Client: My target is a DUF2508 domain-containing protein from Bacillales, and my binder is an antibody Fv.

Target: MFGRKRKLKNEFDERLRSLMMETKEEWENAREIERYINDYDLEVITQRKIAESKHFYLFKEAKERRLGKD

Starting Fv: VH: QVQLVQSGAEVKKPGSSVKVSCKASGGIDDSDVISWVRQAPGQGLEWMGGILPLLRTTNYAQKFQGRVTITADESTSTAYMELSSLRSEDTAVYYCARVDYLSLINPEDEVWGQGTMVTVSS VL: QSVLTQPPSVSGAPGQRVTISCTGGNSNILLRYDVHWYQQLPGAAPKLLIYGNNKRPSGVPDRFSGSQSGTSASLAITGLQADDEADYYCQSREFIHYRMFFGGGTQLTVL

Predicted structure:
Amino acid sequence: MFGRKRKLKNEFDERLRSLMMETKEEWENAREIERYINDYDLEVITQRKIAESKHFYLFKEAKERRLGKD
Amino acid sequence: QVQLVQSGAEVKKPGSSVKVSCKASGGIDDSDVISWVRQAPGQGLEWMGGILPLLRTTNYAQKFQGRVTITADESTSTAYMELSSLRSEDTAVYYCARVDYLSLINPEDEVWGQGTMVTVSS
Amino acid sequence: QSVLTQPPSVSGAPGQRVTISCTGGNSNILLRYDVHWYQQLPGAAPKLLIYGNNKRPSGVPDRFSGSQSGTSASLAITGLQADDEADYYCQSREFIHYRMFFGGGTQLTVL
Repeated sequence: MFGRKRKLKNEFDERLRSLMMETKEEWENAREIERYINDYDLEVITQRKIAESKHFYLFKEAKERRLGKD
Repeated sequence: QVQLVQSGAEVKKPGSSVKVSCKASGGIDDSDVISWVRQAPGQGLEWMGGILPLLRTTNYAQKFQGRVTITADESTSTAYMELSSLRSEDTAVYYCARVDYLSLINPEDEVWGQGTMVTVSS
Repeated sequence: QSVLTQPPSVSGAPGQRVTISCTGGNSNILLRYDVHWYQQLPGAAPKLLIYGNNKRPSGVPDRFSGSQSGTSASLAITGLQADDEADYYCQSREFIHYRMFFGGGTQLTVL
């Protein structure tokens, strides 16, 4: 039973890390687009805020779920 | 109030290794990014690498790839930087710095250690 | 080769204004990332002075200010004081790999 729980947690943690890295890239790209384009493009600003919020939400979830810890 | 206290000065011979410690008085959270930056005498600041324990990611400057190892131990609130195959040009002050990952864009809460002088001489 | 270029030195008299430039050179890093500024007093660790191009951490007086336009950034210090004599570094960050890109540093002398 402990082996199965640990294996499932490890698989979940691996997927969560992959998703966090993916959302981090999306956030960085959205910041690059915003910085490169006109300051008052509402859609570009909104996309950066969405990407940022998604990544930070996921990071807070990972910390609450004790990613990488028993 | 987080303070970073680094290990004392070291004198090393070429070809040896050095391991510098960086202890956080308020603790190191796995959500902290710990970075290592060095400064040779009379020279500028040079980033060596950083670690984010929560994501288990460690990244090094290409110049140090293969010679540097950065680790963190949450239970002792201590980060380490080990540099191997030392050369005279590795003589420098080595700093650790800490910022919460959620603050990377706006690193207002970043703190630095006092620095550790490493002298490499034959 | 520093990705960010700064003048090696600047000087000013007490009470005056000085500026320190920071440019991205060929990399155009400043089109992509914010600029941060650090003060390093003699014998001390670097201290964050300006972040996000123009924001001051708590405790940094408003006579320190930053600006950024295109591929260039600037730190301005007004009301220059003897205690401002230090090295100043611009810095930018790449978040995916936690990289820091420092300028070569600028030595400020107060005459």

What is the site like?

Consultant: It is helical, with nonpolar and aromatic residues such as M20, M21, W27, F56 and F59 among charged ones such as K24, E28, R31, K63 and R66. All structures and binding effects here come from prediction, not experiment. I number each chain sequentially and call binder residues heavy or light; the rest are the target's.

Client: What impact do heavy L54F and N106D have?

Consultant: Predicted binding strength is about the same, so the baseline stays. In CDR-H2, phenylalanine keeps leucine's contacts with F59, K63 and L67, adding M20, A62 and a backbone hydrogen bond to R17. Light Y33 loses E28, possibly offsetting that. Heavy 106 has no steady partner either way.

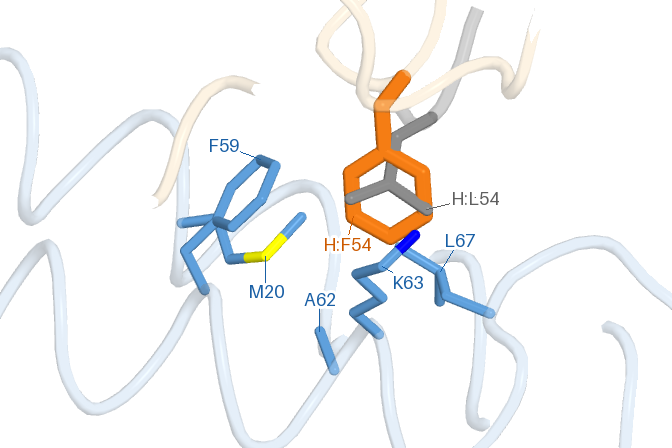
Heavy L54F beside M20, F59, A62, K63 and L67, with the old side chain gray, the new orange and target residues blue. Only one of the repeated predictions is pictured each time, with dashes for its possible hydrogen bonds; a bond that most other predictions lack is treated as absent in the text.

Client: Where does the mutant with heavy L52H and light D34N stand?

Consultant: Behind the baseline in predicted binding, with no reliable pose. Heavy L52 only grazes F59, while light D34, in CDR-L1, forms salt bridges with R31 and R35. Neutralizing it may cost that attraction, though the histidine could also contribute.

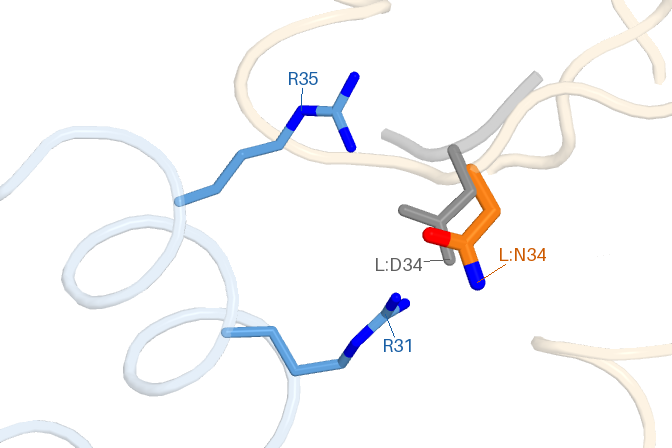
Light D34N overlaid on the baseline pose, with R31 and R35.

Client: How do heavy Y101R and L102I affect the favourability of binding?

Consultant: It is predicted to go down, and the pose becomes uncertain. In CDR-H3, heavy Y101 lies against K24, H55 and F59 and hydrogen-bonds to H55; heavy L102 meets F56, F59 and K60. Arginine probably suits this aromatic, lysine-flanked patch poorly.

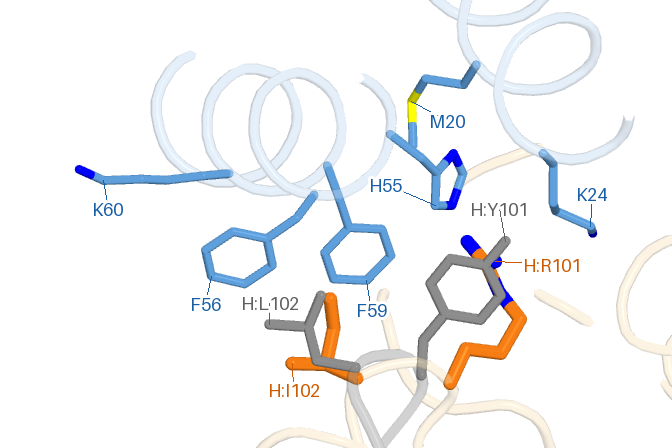
Heavy Y101R and L102I with K24, H55, F56, F59 and K60.

Client: Does the mutant with heavy I28L and light I96F hold on more tightly?

Consultant: By prediction, yes, and it becomes the baseline. Light 96, in CDR-L3, keeps its backbone hydrogen bond to K24 and its E28 contact, but trades packing against K24 and E25 for W27 and R31. A ring plausibly suits tryptophan and arginine neighbours. Heavy 28 makes no steady contact, though its share isn't isolated.

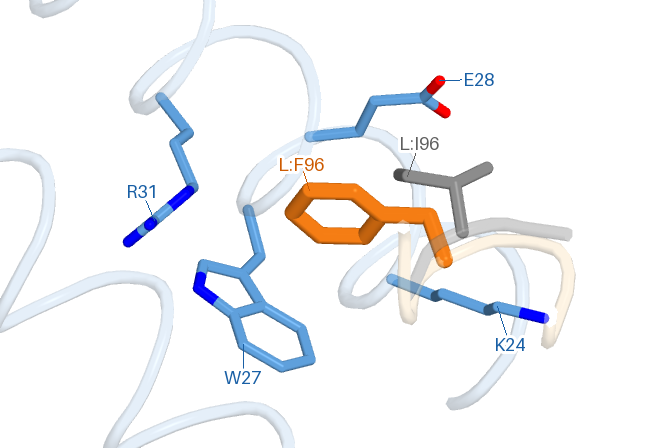
Light I96F with K24, W27, E28 and R31, the old binder overlaid on the new pose.

Client: Briefly, how does heavy E108I change binding?

Consultant: It erodes predicted binding. Neither side chain at this CDR-H3 position steadily touches the target, so contacts don't explain it.

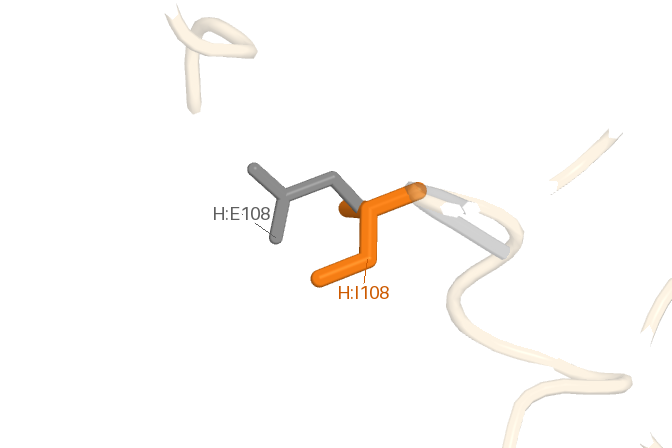
Heavy E108I, the old binder overlaid on the new pose, with no target residue nearby.

Client: What is the impact of heavy Y101S with I105T?

Consultant: Computed binding strength decreases sharply, leaving no dependable pose. Heavy Y101 covers H55, F56 and F59, and heavy I105 rests on W27. Small polar replacements would likely leave those rings poorly covered.

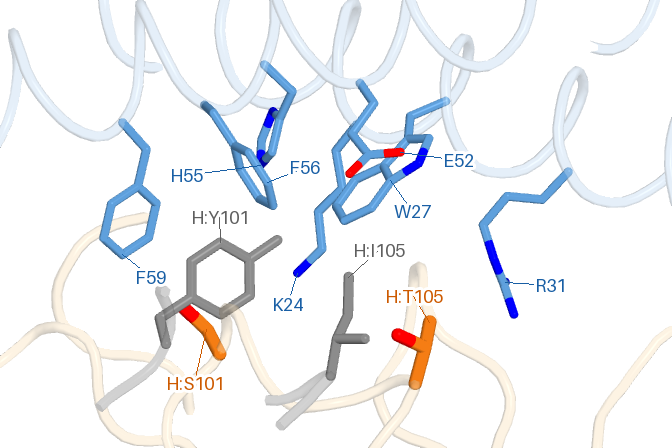
Heavy Y101S and I105T with W27, H55, F56 and F59.

Client: Where does light E94D stand?

Consultant: Ahead in predicted binding, so it is carried forward. This CDR-L3 acid remains near the like-charged E28, while heavy I105 gains contact with F56. The shorter side chain may let the loops settle better, but the link is indirect.

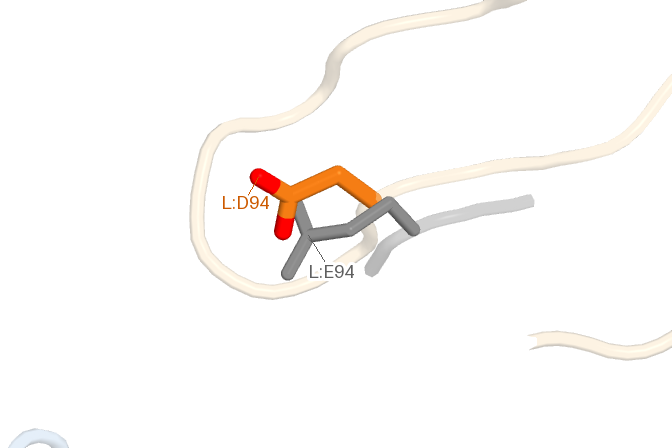
Light E94D, with no target residue close enough to draw.

Client: What happens to favourability with heavy D30K and light Y98D?

Consultant: It falls steeply in the prediction. Heavy 30, in CDR-H1, loses salt bridges to K63 and K69 and merely lies against G68 and K69; lysine among lysines is probably unwelcome. Light 98 exchanges its hydrogen bond to K24 for a salt bridge, but light F96 loses its backbone bond there.

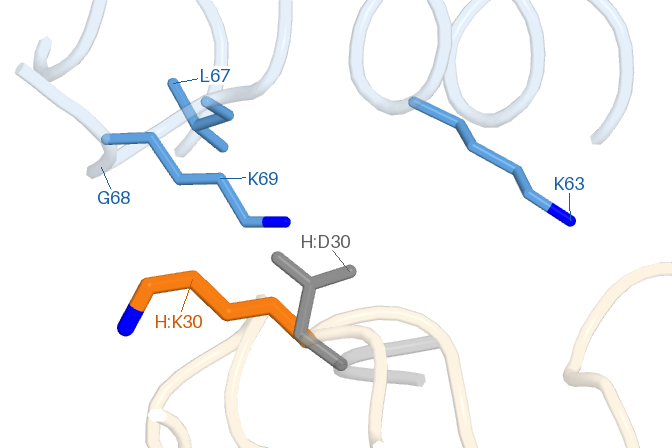
Heavy D30K with K63, L67, G68 and K69.

Client: Do heavy S31R and light F95G tighten the grip?

Consultant: Seemingly not; the modelled grip loosens greatly and placement is unclear. Heavy S31 sits against F59 and K63, where arginine could crowd and repel. Glycine removes the ring that light F95 lays against W27 and R31. Either could be responsible.

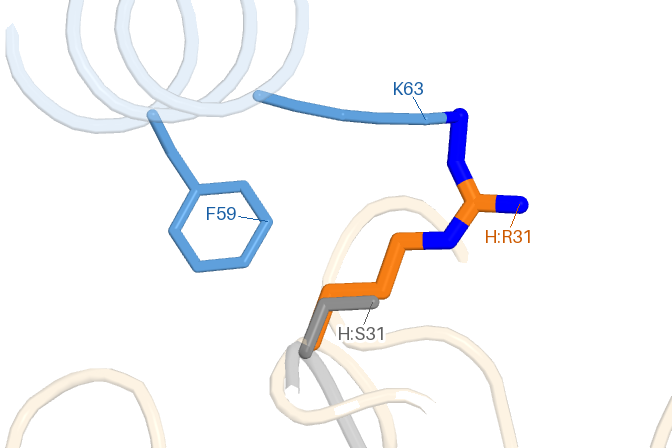
Heavy S31R with F59 and K63.

Client: How do heavy Y101R and light Y33H change binding?

Consultant: They badly erode predicted binding, and no convincing pose emerges. Light Y33 normally touches R31, and heavy Y101 the aromatic patch. Arginine at heavy 101 has now fared poorly with different companions, which casts suspicion on it.

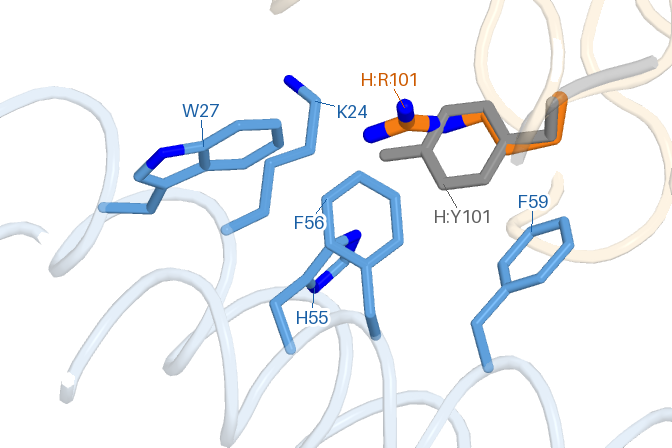
Heavy Y101R with K24, W27, H55, F56 and F59.

Client: And the impact of heavy L52V with I105L?

Consultant: Predicted strength is essentially unaffected, and neither is kept. Valine meets F59 more fully than leucine, and heavy 105 retains W27 and F56. Both positions seem to tolerate these aliphatic swaps.

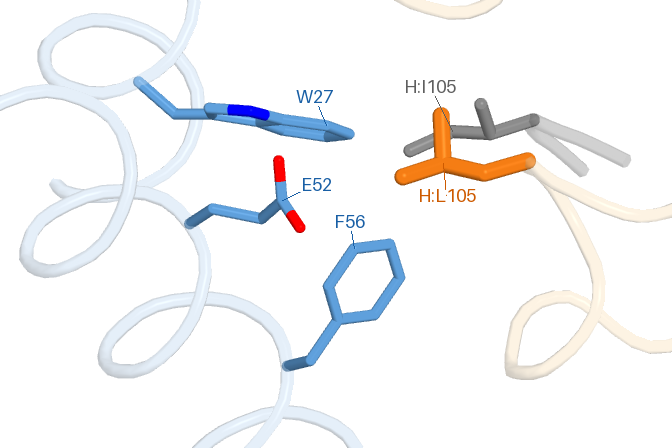
Heavy I105L with W27, E52 and F56.

Client: Where does the mutant with heavy L54Y and Y101F stand?

Consultant: Far behind the baseline, as computed. Heavy 54 keeps R17, M20 and F59 but trades K63 and L67 for R66. Heavy F101 still touches the same rings, yet lacks the hydroxyl that bonds to H55. That bond may matter, though this pair cannot separate the causes.

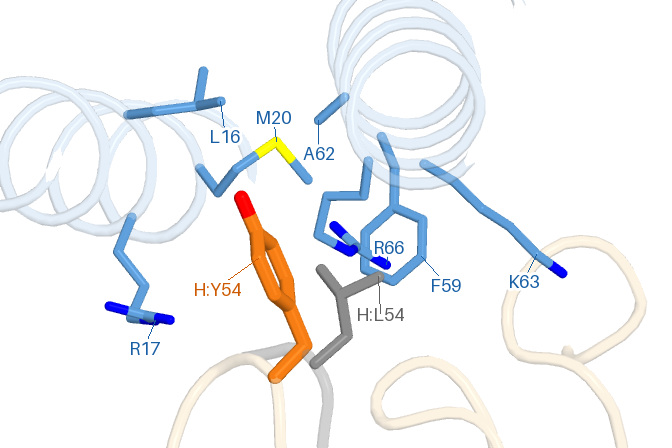
Heavy L54Y with R17, M20, F59, A62, K63 and R66.

Client: How is favourability affected by light F96W and Y98F?

Consultant: It is predicted to drop substantially. Tryptophan keeps E28 and R31 but touches K24 in place of W27, while light 98 loses its hydrogen bond to K24. Heavy-chain contacts with M21, F56 and K60 also go, suggesting a shifted fit.

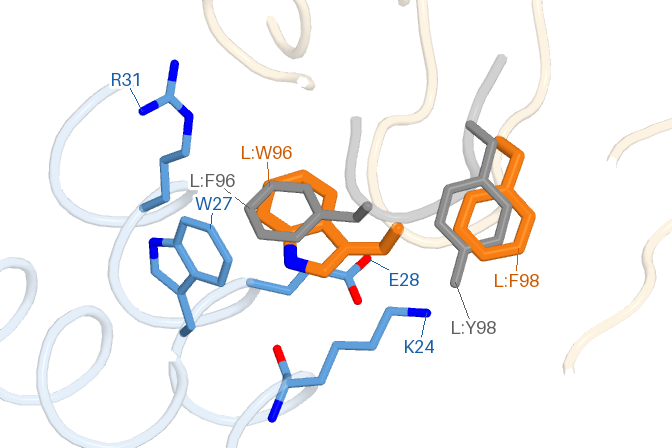
Light F96W and Y98F with K24, W27, E28 and R31.

Client: Do heavy D29F and L54Y give a tighter hold?

Consultant: The prediction says yes, and both join the baseline. Heavy Y54 gives up K63 and L67 but lies against R17, M20, F59, A62 and R66, hydrogen-bonding to R66. Heavy 29 loses its K63 salt bridge and finds no steady partner, yet neighbouring heavy L28 now reaches K63, R66 and L67. This points toward Y101F as the earlier problem, although D29F may be what lets the tyrosine help.

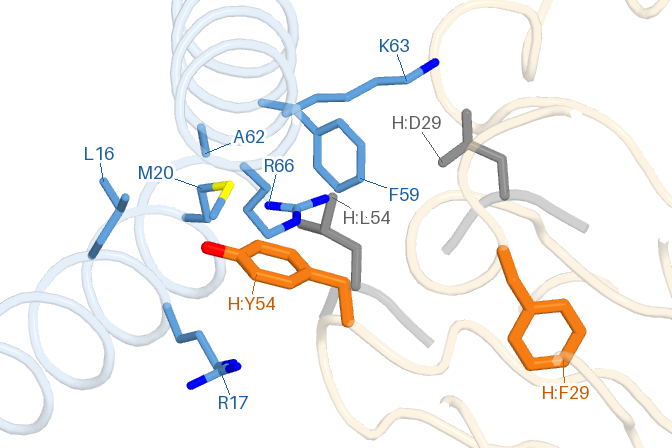
Heavy L54Y and D29F with R17, M20, F59, A62, K63 and R66.

Client: What do heavy Y54Q and light Y98L do?

Consultant: They weaken predicted binding. Glutamine keeps only F59 and the backbone bond to R17, apparently too slender to replace the ring, and heavy L28 loses its contacts. Leucine at light 98 cannot hydrogen-bond to K24.

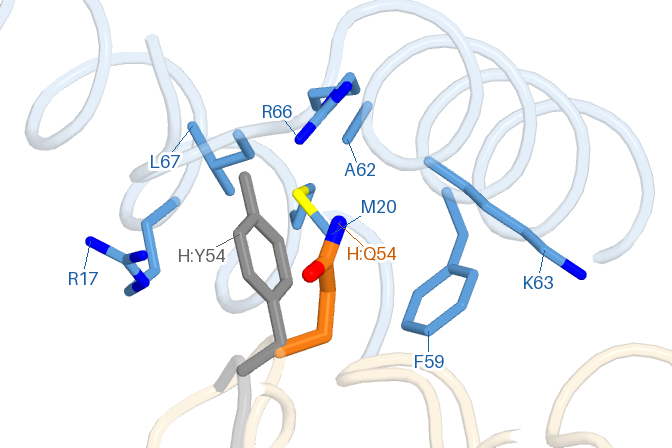
Heavy Y54Q with R17, M20, F59, A62 and R66.

Client: What impact does heavy L104F have?

Consultant: Predicted strength decreases greatly. Leucine just brushes F56, and phenylalanine finds no steady contact. Heavy Y101 loses F56 and heavy I105 loses W27 and E52, so the bulk may distort CDR-H3, despite some new contacts elsewhere.

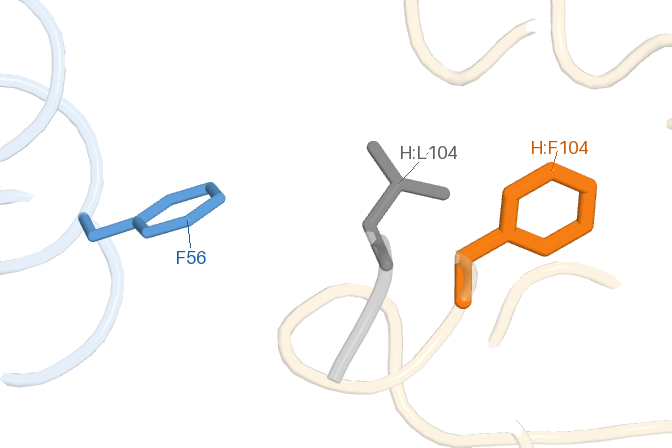
Heavy L104F with F56.

Client: Where does heavy L55R stand?

Consultant: Far behind in the prediction, without a trustworthy pose. In CDR-H2, heavy L55 nestles against M20, M21 and F59, a greasy surface where burying a charge is probably costly.

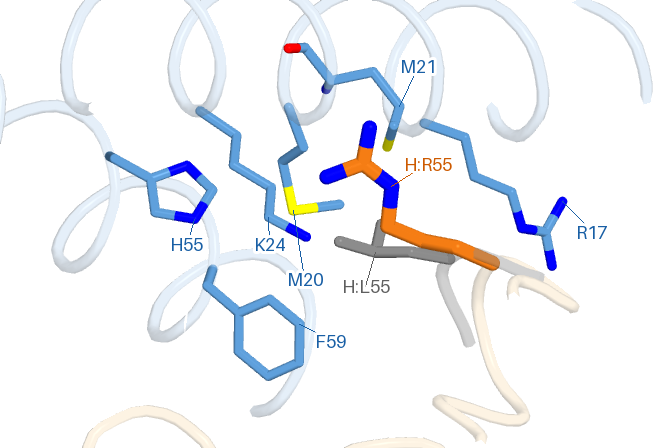
Heavy L55R overlaid on the baseline pose, with R17, M20, M21 and F59.

Client: How do heavy Y101G and light F95K affect favourability?

Consultant: Computed favourability plunges, and the binder cannot be placed confidently. Glycine strips the ring from H55, F56 and F59, while lysine replaces the ring against W27 and R31 with a charge that R31 may repel.

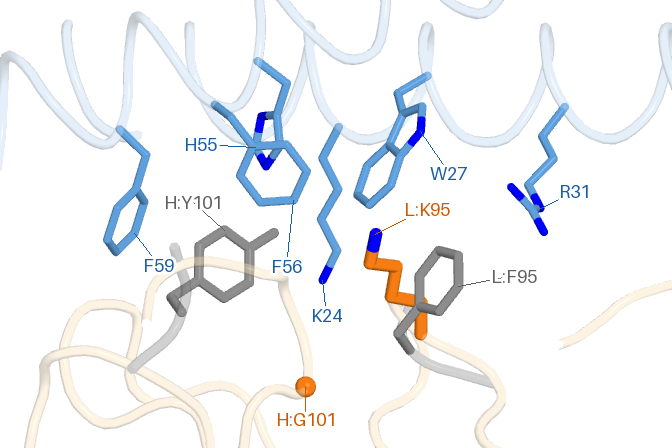
Heavy Y101G and light F95K overlaid on the baseline pose, with W27, R31, H55, F56 and F59.

Client: Which design is best overall?

Consultant: The one carrying heavy I28L, D29F and L54Y with light E94D and I96F. Its modelled interface is confident, and its predicted binding far exceeds the starting design's.

Final Fv: VH: QVQLVQSGAEVKKPGSSVKVSCKASGGLFDSDVISWVRQAPGQGLEWMGGILPYLRTTNYAQKFQGRVTITADESTSTAYMELSSLRSEDTAVYYCARVDYLSLINPEDEVWGQGTMVTVSS VL: QSVLTQPPSVSGAPGQRVTISCTGGNSNILLRYDVHWYQQLPGAAPKLLIYGNNKRPSGVPDRFSGSQSGTSASLAITGLQADDEADYYCQSRDFFHYRMFFGGGTQLTVL

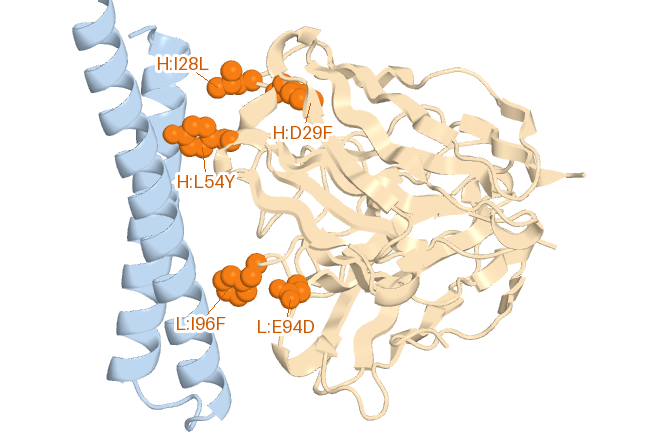
The final complex, target pale blue and binder pale orange, with changed side chains as orange spheres.

Client: So what does this target want?

Consultant: The predictions favor nonpolar cover for its rings and methionines: leucine at heavy 55 against M20, M21 and F59, leucine at heavy 102, isoleucine or leucine at heavy 105, and phenylalanines at light 95 and 96 against W27 and R31. They favor tyrosines that can hydrogen-bond: heavy 101 to H55, light 98 to K24, and heavy 54 to R66, the last alongside heavy L28 and F29. Acids at heavy 30 and 100 complement R66 and K63, and the shorter acid is preferred at light 94.

They disfavor arginine at heavy 55, phenylalanine at heavy 104 and isoleucine at heavy 108. With less certainty, since these substitutions come in pairs, they also argue against replacing heavy Y101, removing the hydroxyl at light 98, neutralizing light D34, or adding positive charge at heavy 30, heavy 31 or light 95.